User: The target is the exodeoxyribonuclease 7 small subunit from Nitrobacter hamburgensis.

Target sequence: MAENALADVKTLSFERAIEELESIVKRLEDGKVPLEESVAIYERGEALKRRCEELLRQAEARVEKITTDASGQVTGTEPLDVQ

Starting nanobody sequence: EVQLVESGGGLVQPGGSLRLSCAASGVTTSNYIMGWFRQAPGKGREFVATHSHGPGIERTNYADSVKGRFTISRDNAGNSVYLQMNSLRAEDTAVYYCLFVDLLKIDEPPLPAYWGQGTQVTVSS

Co-folded model of the target and the binder:
């Protein structure tokens, strides 16, 4: 197993996790993955998908919270550039 | 730079329907949240609906007040979202704003969001 750094998956940004997930999916679809690596690559892909889903859930909650917290003012992005 | 153009607003009788469109330009990612907020006169902007798009990720979320009446959808080209509004009521009268959030930037504080200029929906008998 070349690299079982599943701890690093939990630290990846959404950009990095998606980028690697897309790469893994392409390799699996092309059928170019050596048999001895295929289980490990599949397991990493599943971990990356779970990471992406968690980060998405957090982003969705932040969007909805902006609505709840800013009933008279939207504070998502506009005020930050003024400061 | 992402820009959003809303269209489809107008005047409609209670019980009627409208379909709003939001065309996004300058989008360099297929990984985003797009959706709709609305602002009634004298009130704050409130969440209406979102659509999240990414690899193996398709989700929609709705405010309780619109569930069953409004449907958000995305075109196959991926740069537009639509809000089908059915069974419209007077309390749906508002300026509807399109929202875009780049998911590749969700780790950046604060979360960057882009807004359109809004389209007016008026429900009046």

All structures and effects on binding here are computed predictions, not laboratory measurements.

What does the binder mutation P110T do in the first round?

Advisor: It is expected to leave affinity about the same. Position 110, numbering sequentially along the chain, lies in CDR3, and neither proline nor threonine keeps a steady contact with the target there. The starting design remains the running best.

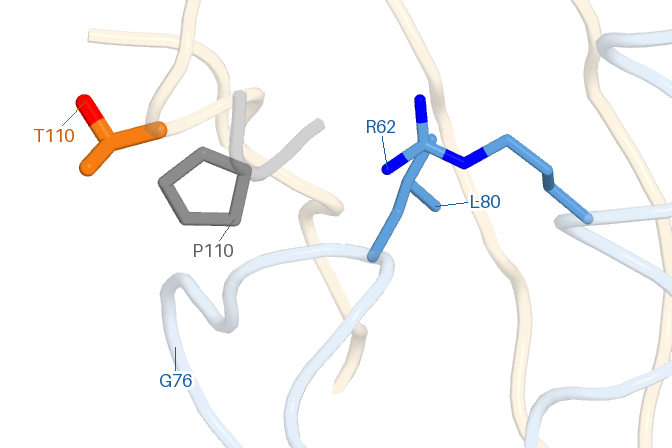
P110T beside target R62, G76 and L80, with the old side chain gray, the new one orange and target residues blue. These views use one predicted model apiece and draw its polar contacts as dashes; the text counts only contacts that most of the models share.

User: What about I33K in CDR1, with E108W and A113S in CDR3?

Advisor: This variant is expected to be a far weaker binder and is dropped. Binder I33 rests against target L56, A59 and E60, while the other two positions have no lasting contact. The variant cannot be placed reliably on the target. Burying a charged lysine against that largely nonpolar patch is a plausible cause, though the round does not isolate it.

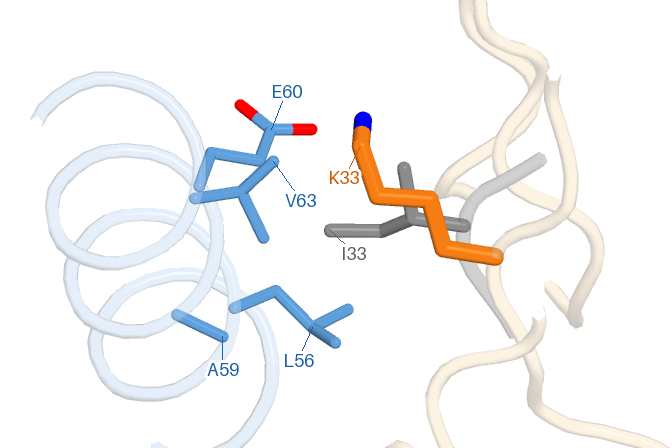
I33K with target L56, A59, E60 and V63.

User: How does H53Y in CDR2 fare alongside P110T and A113V?

Advisor: Little change in affinity is expected, so the running best stays. Binder positions 53 and 113 make no steady contact before or after, and T110 only grazes target P79.

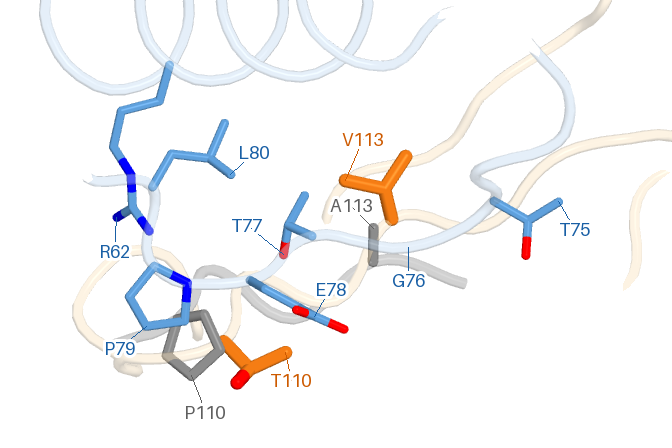
A113V and P110T near target R62 and the stretch from T75 to L80.

User: And R59Y alone, in CDR2?

Advisor: That mutation is expected to reduce affinity and is not kept. Binder R59 lies against target L56 and forms a salt bridge with E60, despite the like charge of target R57 nearby. Tyrosine keeps the L56 contact but loses the bridge, while binder N61 gains a hydrogen bond to target E64. The lost charge need not be the cause, since a rigid aromatic ring may simply fit poorly here.

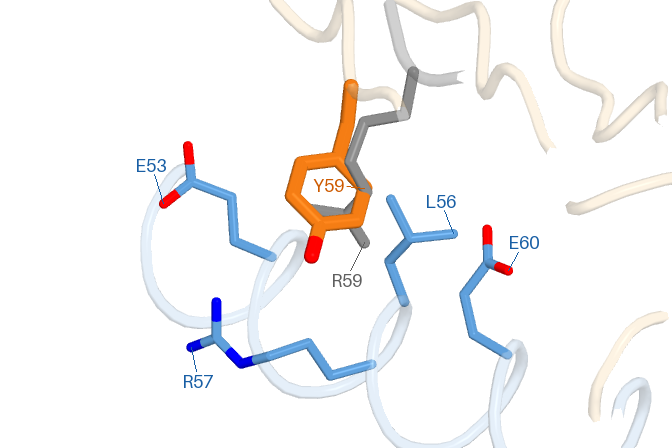
R59Y with target E53, L56, R57 and E60.

User: What happens with R59S plus L104I and I106L in CDR3?

Advisor: The result is expected to bind about as well as the running best, which stays. Binder S59 replaces the salt bridge with a hydrogen bond to target E60. Binder I104 still meets target E15, and L106 still covers target F14 and A59 but loses the backbone hydrogen bond to R62. The pose shifts, adding contacts with target T68 and L80 that may offset the losses.

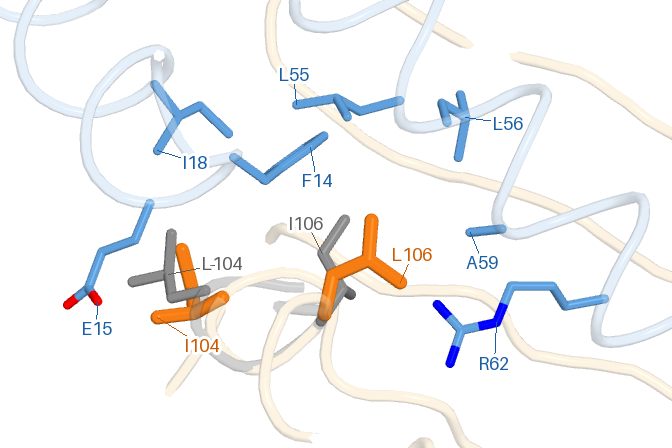
I106L and L104I among target F14, E15, A59 and R62.

User: What does T50L in CDR2 do?

Advisor: Affinity is expected to stay much the same, and the mutation is not carried forward. Threonine only brushes target V63, whereas leucine sits against E60, V63 and E64. The contacts do not explain why this extra packing brings no gain.

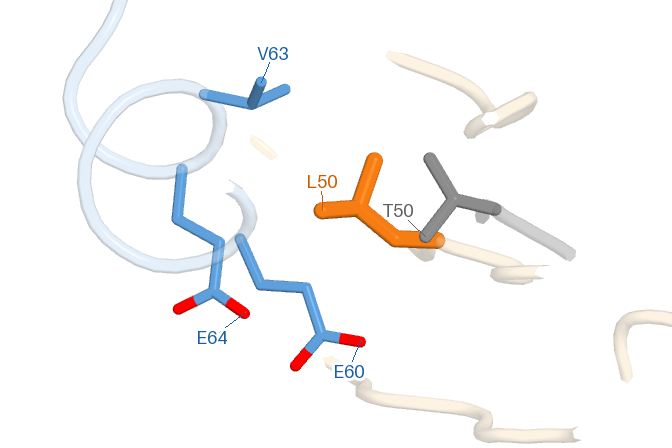
T50L with target E60, V63 and E64.

User: How about G54L in CDR2, together with L104R and I106V?

Advisor: These mutations are expected to enhance affinity, and the variant becomes the running best. Binder G54 has no steady contact, but leucine reaches target F14, I18 and L56. Binder position 104 moves from target E15 to I18, while V106 preserves the contacts with target F14, A59 and R62. Binder I57 also settles against target K49 and E53, and binder P55 leaves I18. Covering a hydrophobic patch with L54 is a likely contributor, but the three mutations share the credit.

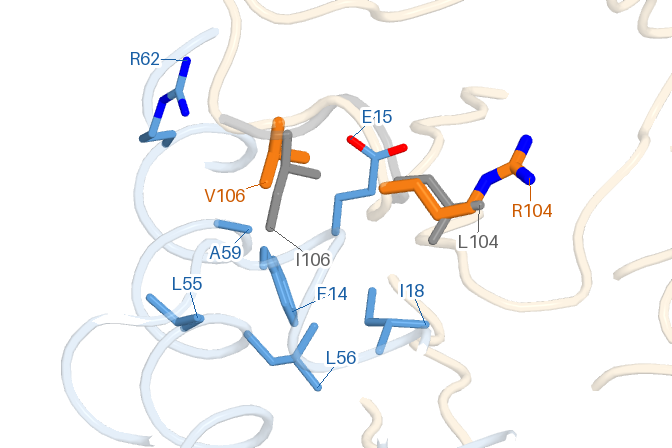
I106V and L104R among target F14, E15, I18, A59 and R62.

User: On that design, what does L111E in CDR3 do?

Advisor: It is expected to make little difference to affinity and is not kept. Binder L111 gives up nonpolar contacts with target V63 and I66, and the glutamate's backbone instead hydrogen bonds to that of target L80. Binder E108 also comes near the like charge of target E15. The changes may roughly cancel.

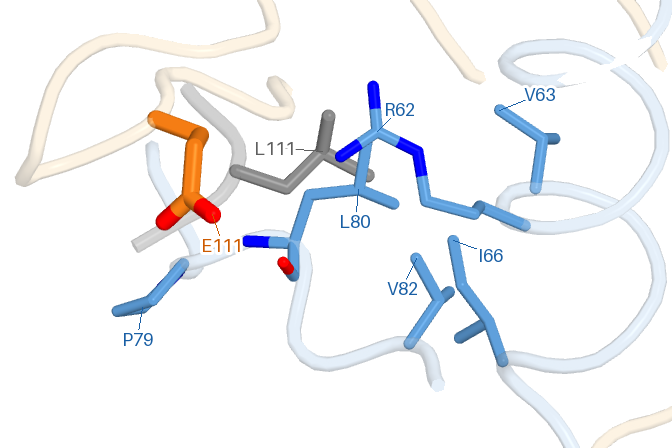
L111E with target V63, I66 and L80.

User: And if L111E comes with S52N and R59Y in CDR2?

Advisor: A far weaker binder is expected, so the running best stands. Binder S52 and R59 both touch target L56 and engage E60, through a hydrogen bond and a salt bridge respectively. No dependable pose emerges for the variant. Since L111E alone is tolerated, suspicion falls on the CDR2 pair, where a larger residue at 52 and a ring at 59 may crowd the target helix.

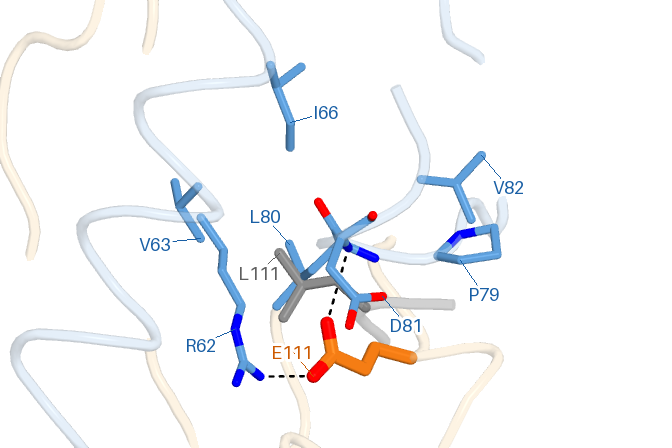
L111E near target R62, V63, I66 and L80.

User: What comes of S52G, R104S and V106K?

Advisor: Together they are expected to reduce affinity, and none is kept. Binder G52 has no hydroxyl to bond with target E60, S104 loses target I18, and K106 only skims target F14 and E15, without the backbone bond to R62. Binder N31 and L103 lose contacts too. The loosening is widespread and apparently outweighs some new packing elsewhere, so no single mutation can be blamed.

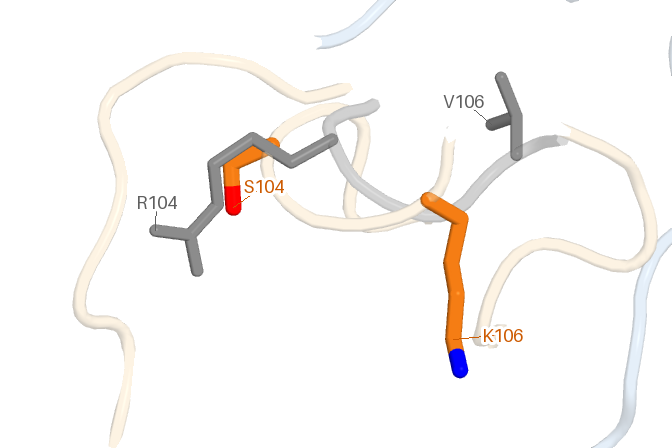
V106K and R104S, with the old binder laid onto the new pose.

User: What about L54G, R104L and V106A?

Advisor: This design is expected to be a weaker binder, leaving the running best in place. Glycine at binder position 54 vacates target F14, I18 and L56, and binder I57 leaves target K49 and E53. Binder L104 touches target E15 and I18, while A106 keeps the backbone bond to target R62 but no longer reaches F14 or A59. Lost hydrophobic coverage at 54, 106 or both is the likely cost.

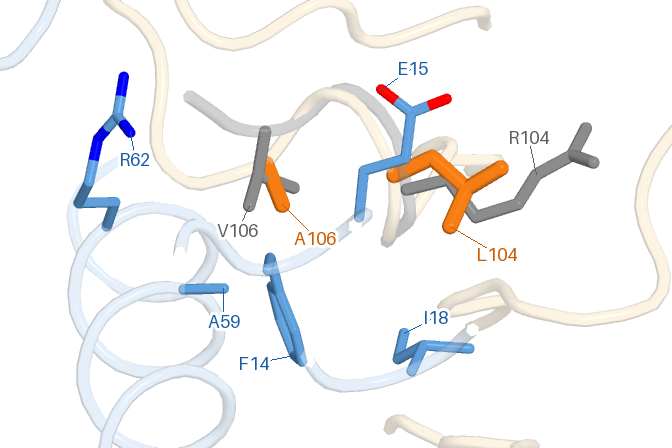
V106A and R104L with target F14, E15, I18, A59 and R62.

User: How do I33D, S52G and L103R fare, one in each CDR?

Advisor: They are expected to reduce affinity sharply and are discarded. All three original binder residues touch target L56, with I33 also against A59 and E60, and L103 against F14. The variant has no trustworthy pose. Plausibly, two charges are costly to bury on this nonpolar surface, and aspartate may repel target E60 just as the serine's hydrogen bond to it disappears.

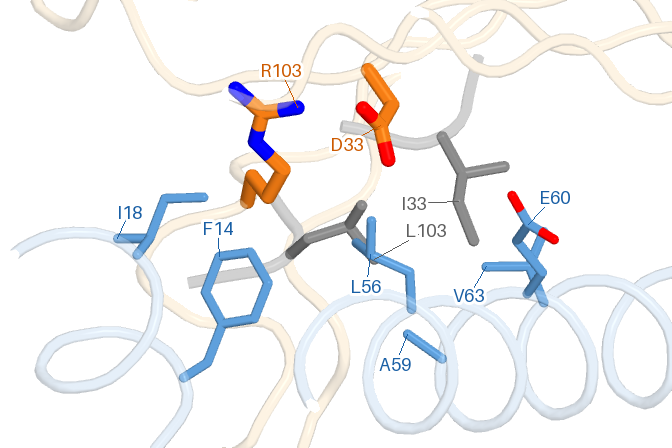
L103R and I33D with target F14, L56, A59 and E60.

User: What follows from N31H in CDR1, with P109D and P110G in CDR3?

Advisor: Similar affinity is expected, and the running best is unchanged. Like asparagine, binder H31 touches target I18 and hydrogen bonds to E22. Without the two prolines, CDR3 seems to rearrange: V106 loses its contact with target A59 and its backbone bond to R62, while binder D107 and G110 form backbone bonds to that arginine.

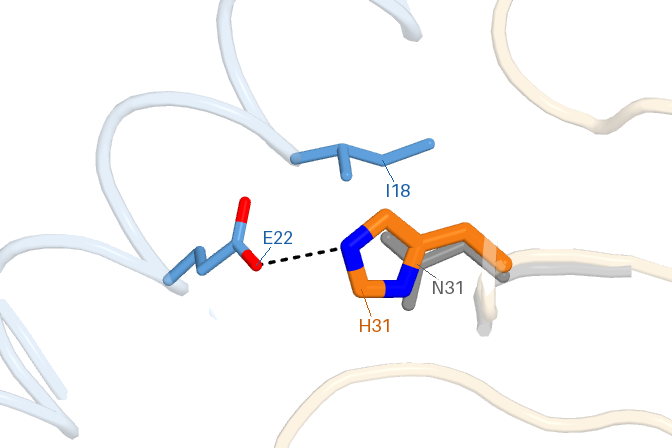
N31H with target I18 and E22.

User: And P55V in CDR2?

Advisor: This variant is expected to be neither a stronger nor a weaker binder, so proline stays. Both small nonpolar side chains lie against target L21 and E22. Binder N61 loses a hydrogen bond to target E60 at no evident cost.

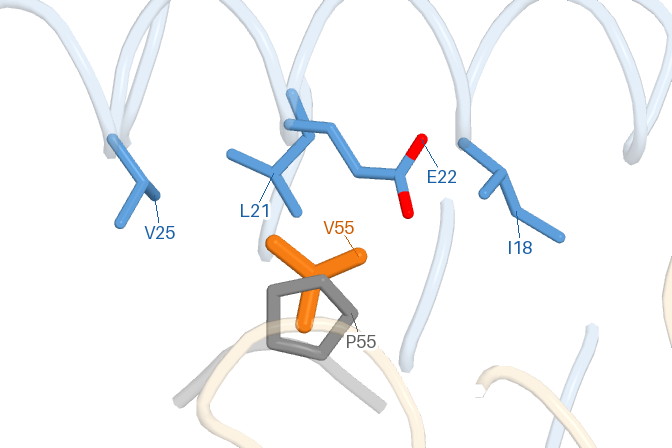
P55V with target I18, L21, E22 and V25.

User: What if P55V is combined with V106M and P110G?

Advisor: Affinity is again expected to hold level, and the set is not adopted. Binder M106 keeps valine's contacts and also leans on target R62, V55 matches proline's contacts, and G110 just brushes target T77. Binder D107 gains packing with target S13 and F14. Position 106 appears to have room for a longer nonpolar chain.

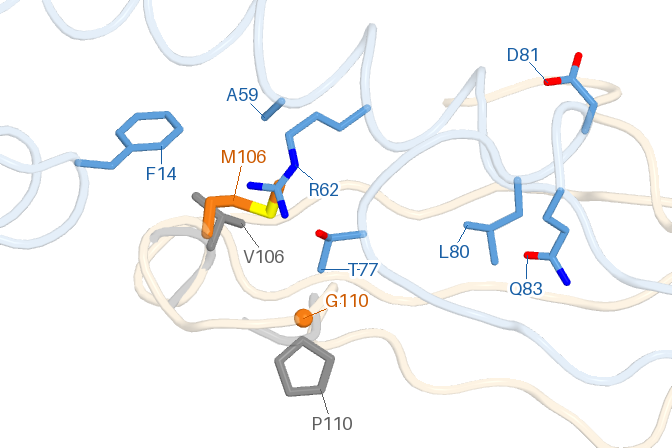
V106M and P110G with target F14, A59, R62 and T77.

User: What does R59A do?

Advisor: No appreciable change in affinity is expected, and the running best keeps R59. Alanine loses the salt bridge and hardly reaches target L56 or E60. The bridge therefore looks dispensable in this design, which suggests that the earlier trouble with tyrosine comes more from its shape than from the missing charge.

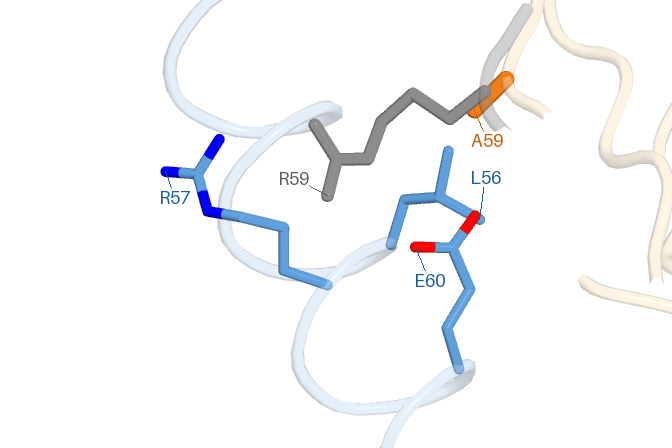
R59A with target L56, R57 and E60.

User: How about G56L in the binder's CDR2?

Advisor: The variant is expected to be a stronger binder and becomes the running best. Glycine only grazes target K49, whereas leucine nestles against V25 and K49. Binder I57 adds a contact with target C52, and binder R59 trades packing against target E60 for a hydrogen bond to the backbone of E53. Leucine probably helps by covering the valine and the hydrocarbon part of the lysine, extending the nonpolar interface.

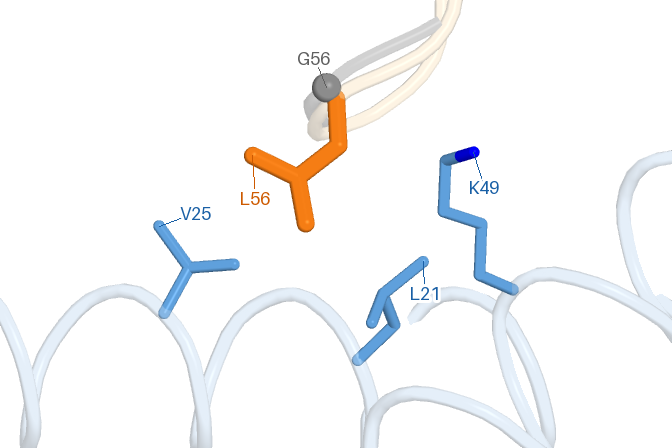
G56L with target L21, V25 and K49.

User: From there, what do S52N, R104N and P110E do?

Advisor: They are expected to reduce affinity greatly and are not kept. Binder N52 still touches target L56 but loses the hydrogen bond to E60. Binder N104 meets target E15, and E110 makes only glancing contacts. Binder N31 and L54 both lose target I18, and N31 also loses its bond to E22. Asparagine may fit poorly where serine sits, though its effect is not isolated.

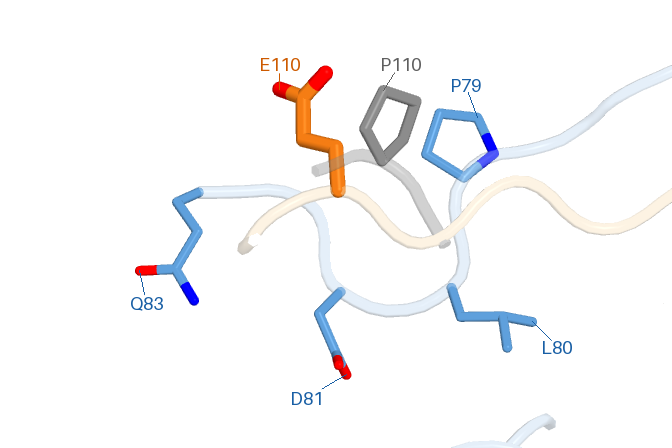
P110E with target P79, L80, D81 and Q83.

User: And N31A, with D107S and P110T in CDR3?

Advisor: This combination is expected to bind about equally well, so the running best stays. Binder A31 keeps target I18 but cannot hydrogen bond to E22, a role that binder S30 takes over. The bond from binder D107 to the backbone of target F14 goes, and binder V106 loses F14 and R62, but S107 and T110 form backbone bonds to R62. Neighbouring residues seem to compensate.

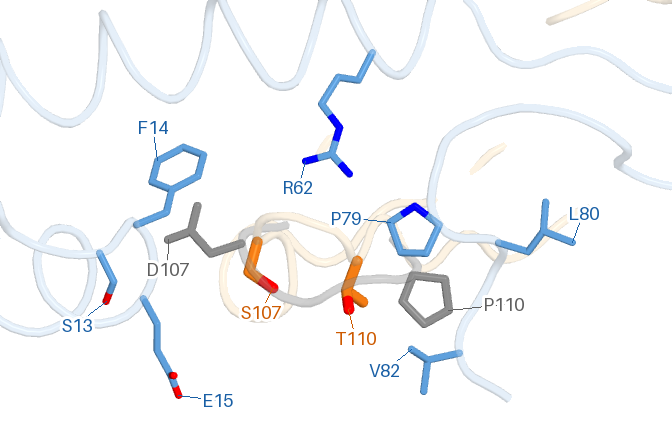
D107S and P110T with target S13, F14, E15 and R62.

User: Which design is best overall?

Advisor: It is the one carrying G54L, G56L, L104R and I106V. It is expected to be a far stronger binder than the start, and its interface is predicted with confidence.

Final sequence: EVQLVESGGGLVQPGGSLRLSCAASGVTTSNYIMGWFRQAPGKGREFVATHSHLPLIERTNYADSVKGRFTISRDNAGNSVYLQMNSLRAEDTAVYYCLFVDLRKVDEPPLPAYWGQGTQVTVSS

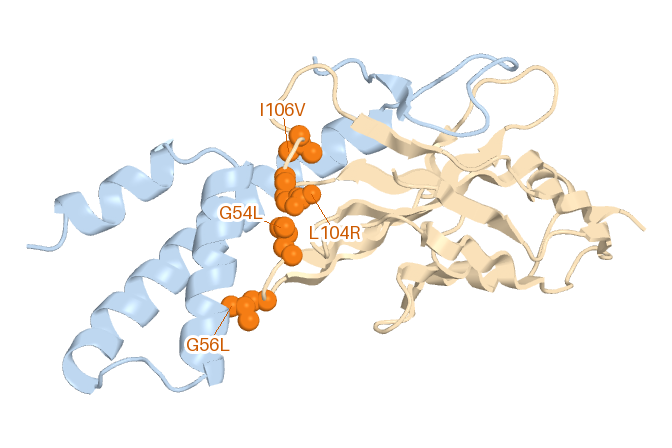
The final complex, with the target pale blue, the binder pale orange and side chains that differ from the start as orange spheres.

User: What does this target want from a binder?

Advisor: The predictions favor nonpolar coverage of its helices. Binder I33, L54 and L103 cover the patch formed by target F14, I18, L56 and A59. Binder P55, L56 and I57 extend that coverage toward target L21, V25, K49 and C52, and leucine at binder position 56 is the one gain traced to a single mutation. Framework F37 and W115 contribute aromatic packing around target V63 and I66.

They also favor a small hydrogen-bonding serine at binder position 52, facing target E60. Every variant replacing it fares worse, although always alongside other mutations. Binder position 106 suits a nonpolar side chain of valine size or larger, while 31 and 110 are tolerant, and 59 accepts alanine.

The predictions argue against tyrosine at binder position 59 and, on the evidence of combined mutations, against charges at 33, 103 or 106 and against shrinking 54 and 106 together. Added contact does not always help, as T50L shows: both predicted gains come in rounds where a CDR2 glycine becomes a leucine that reaches hydrophobic target surface.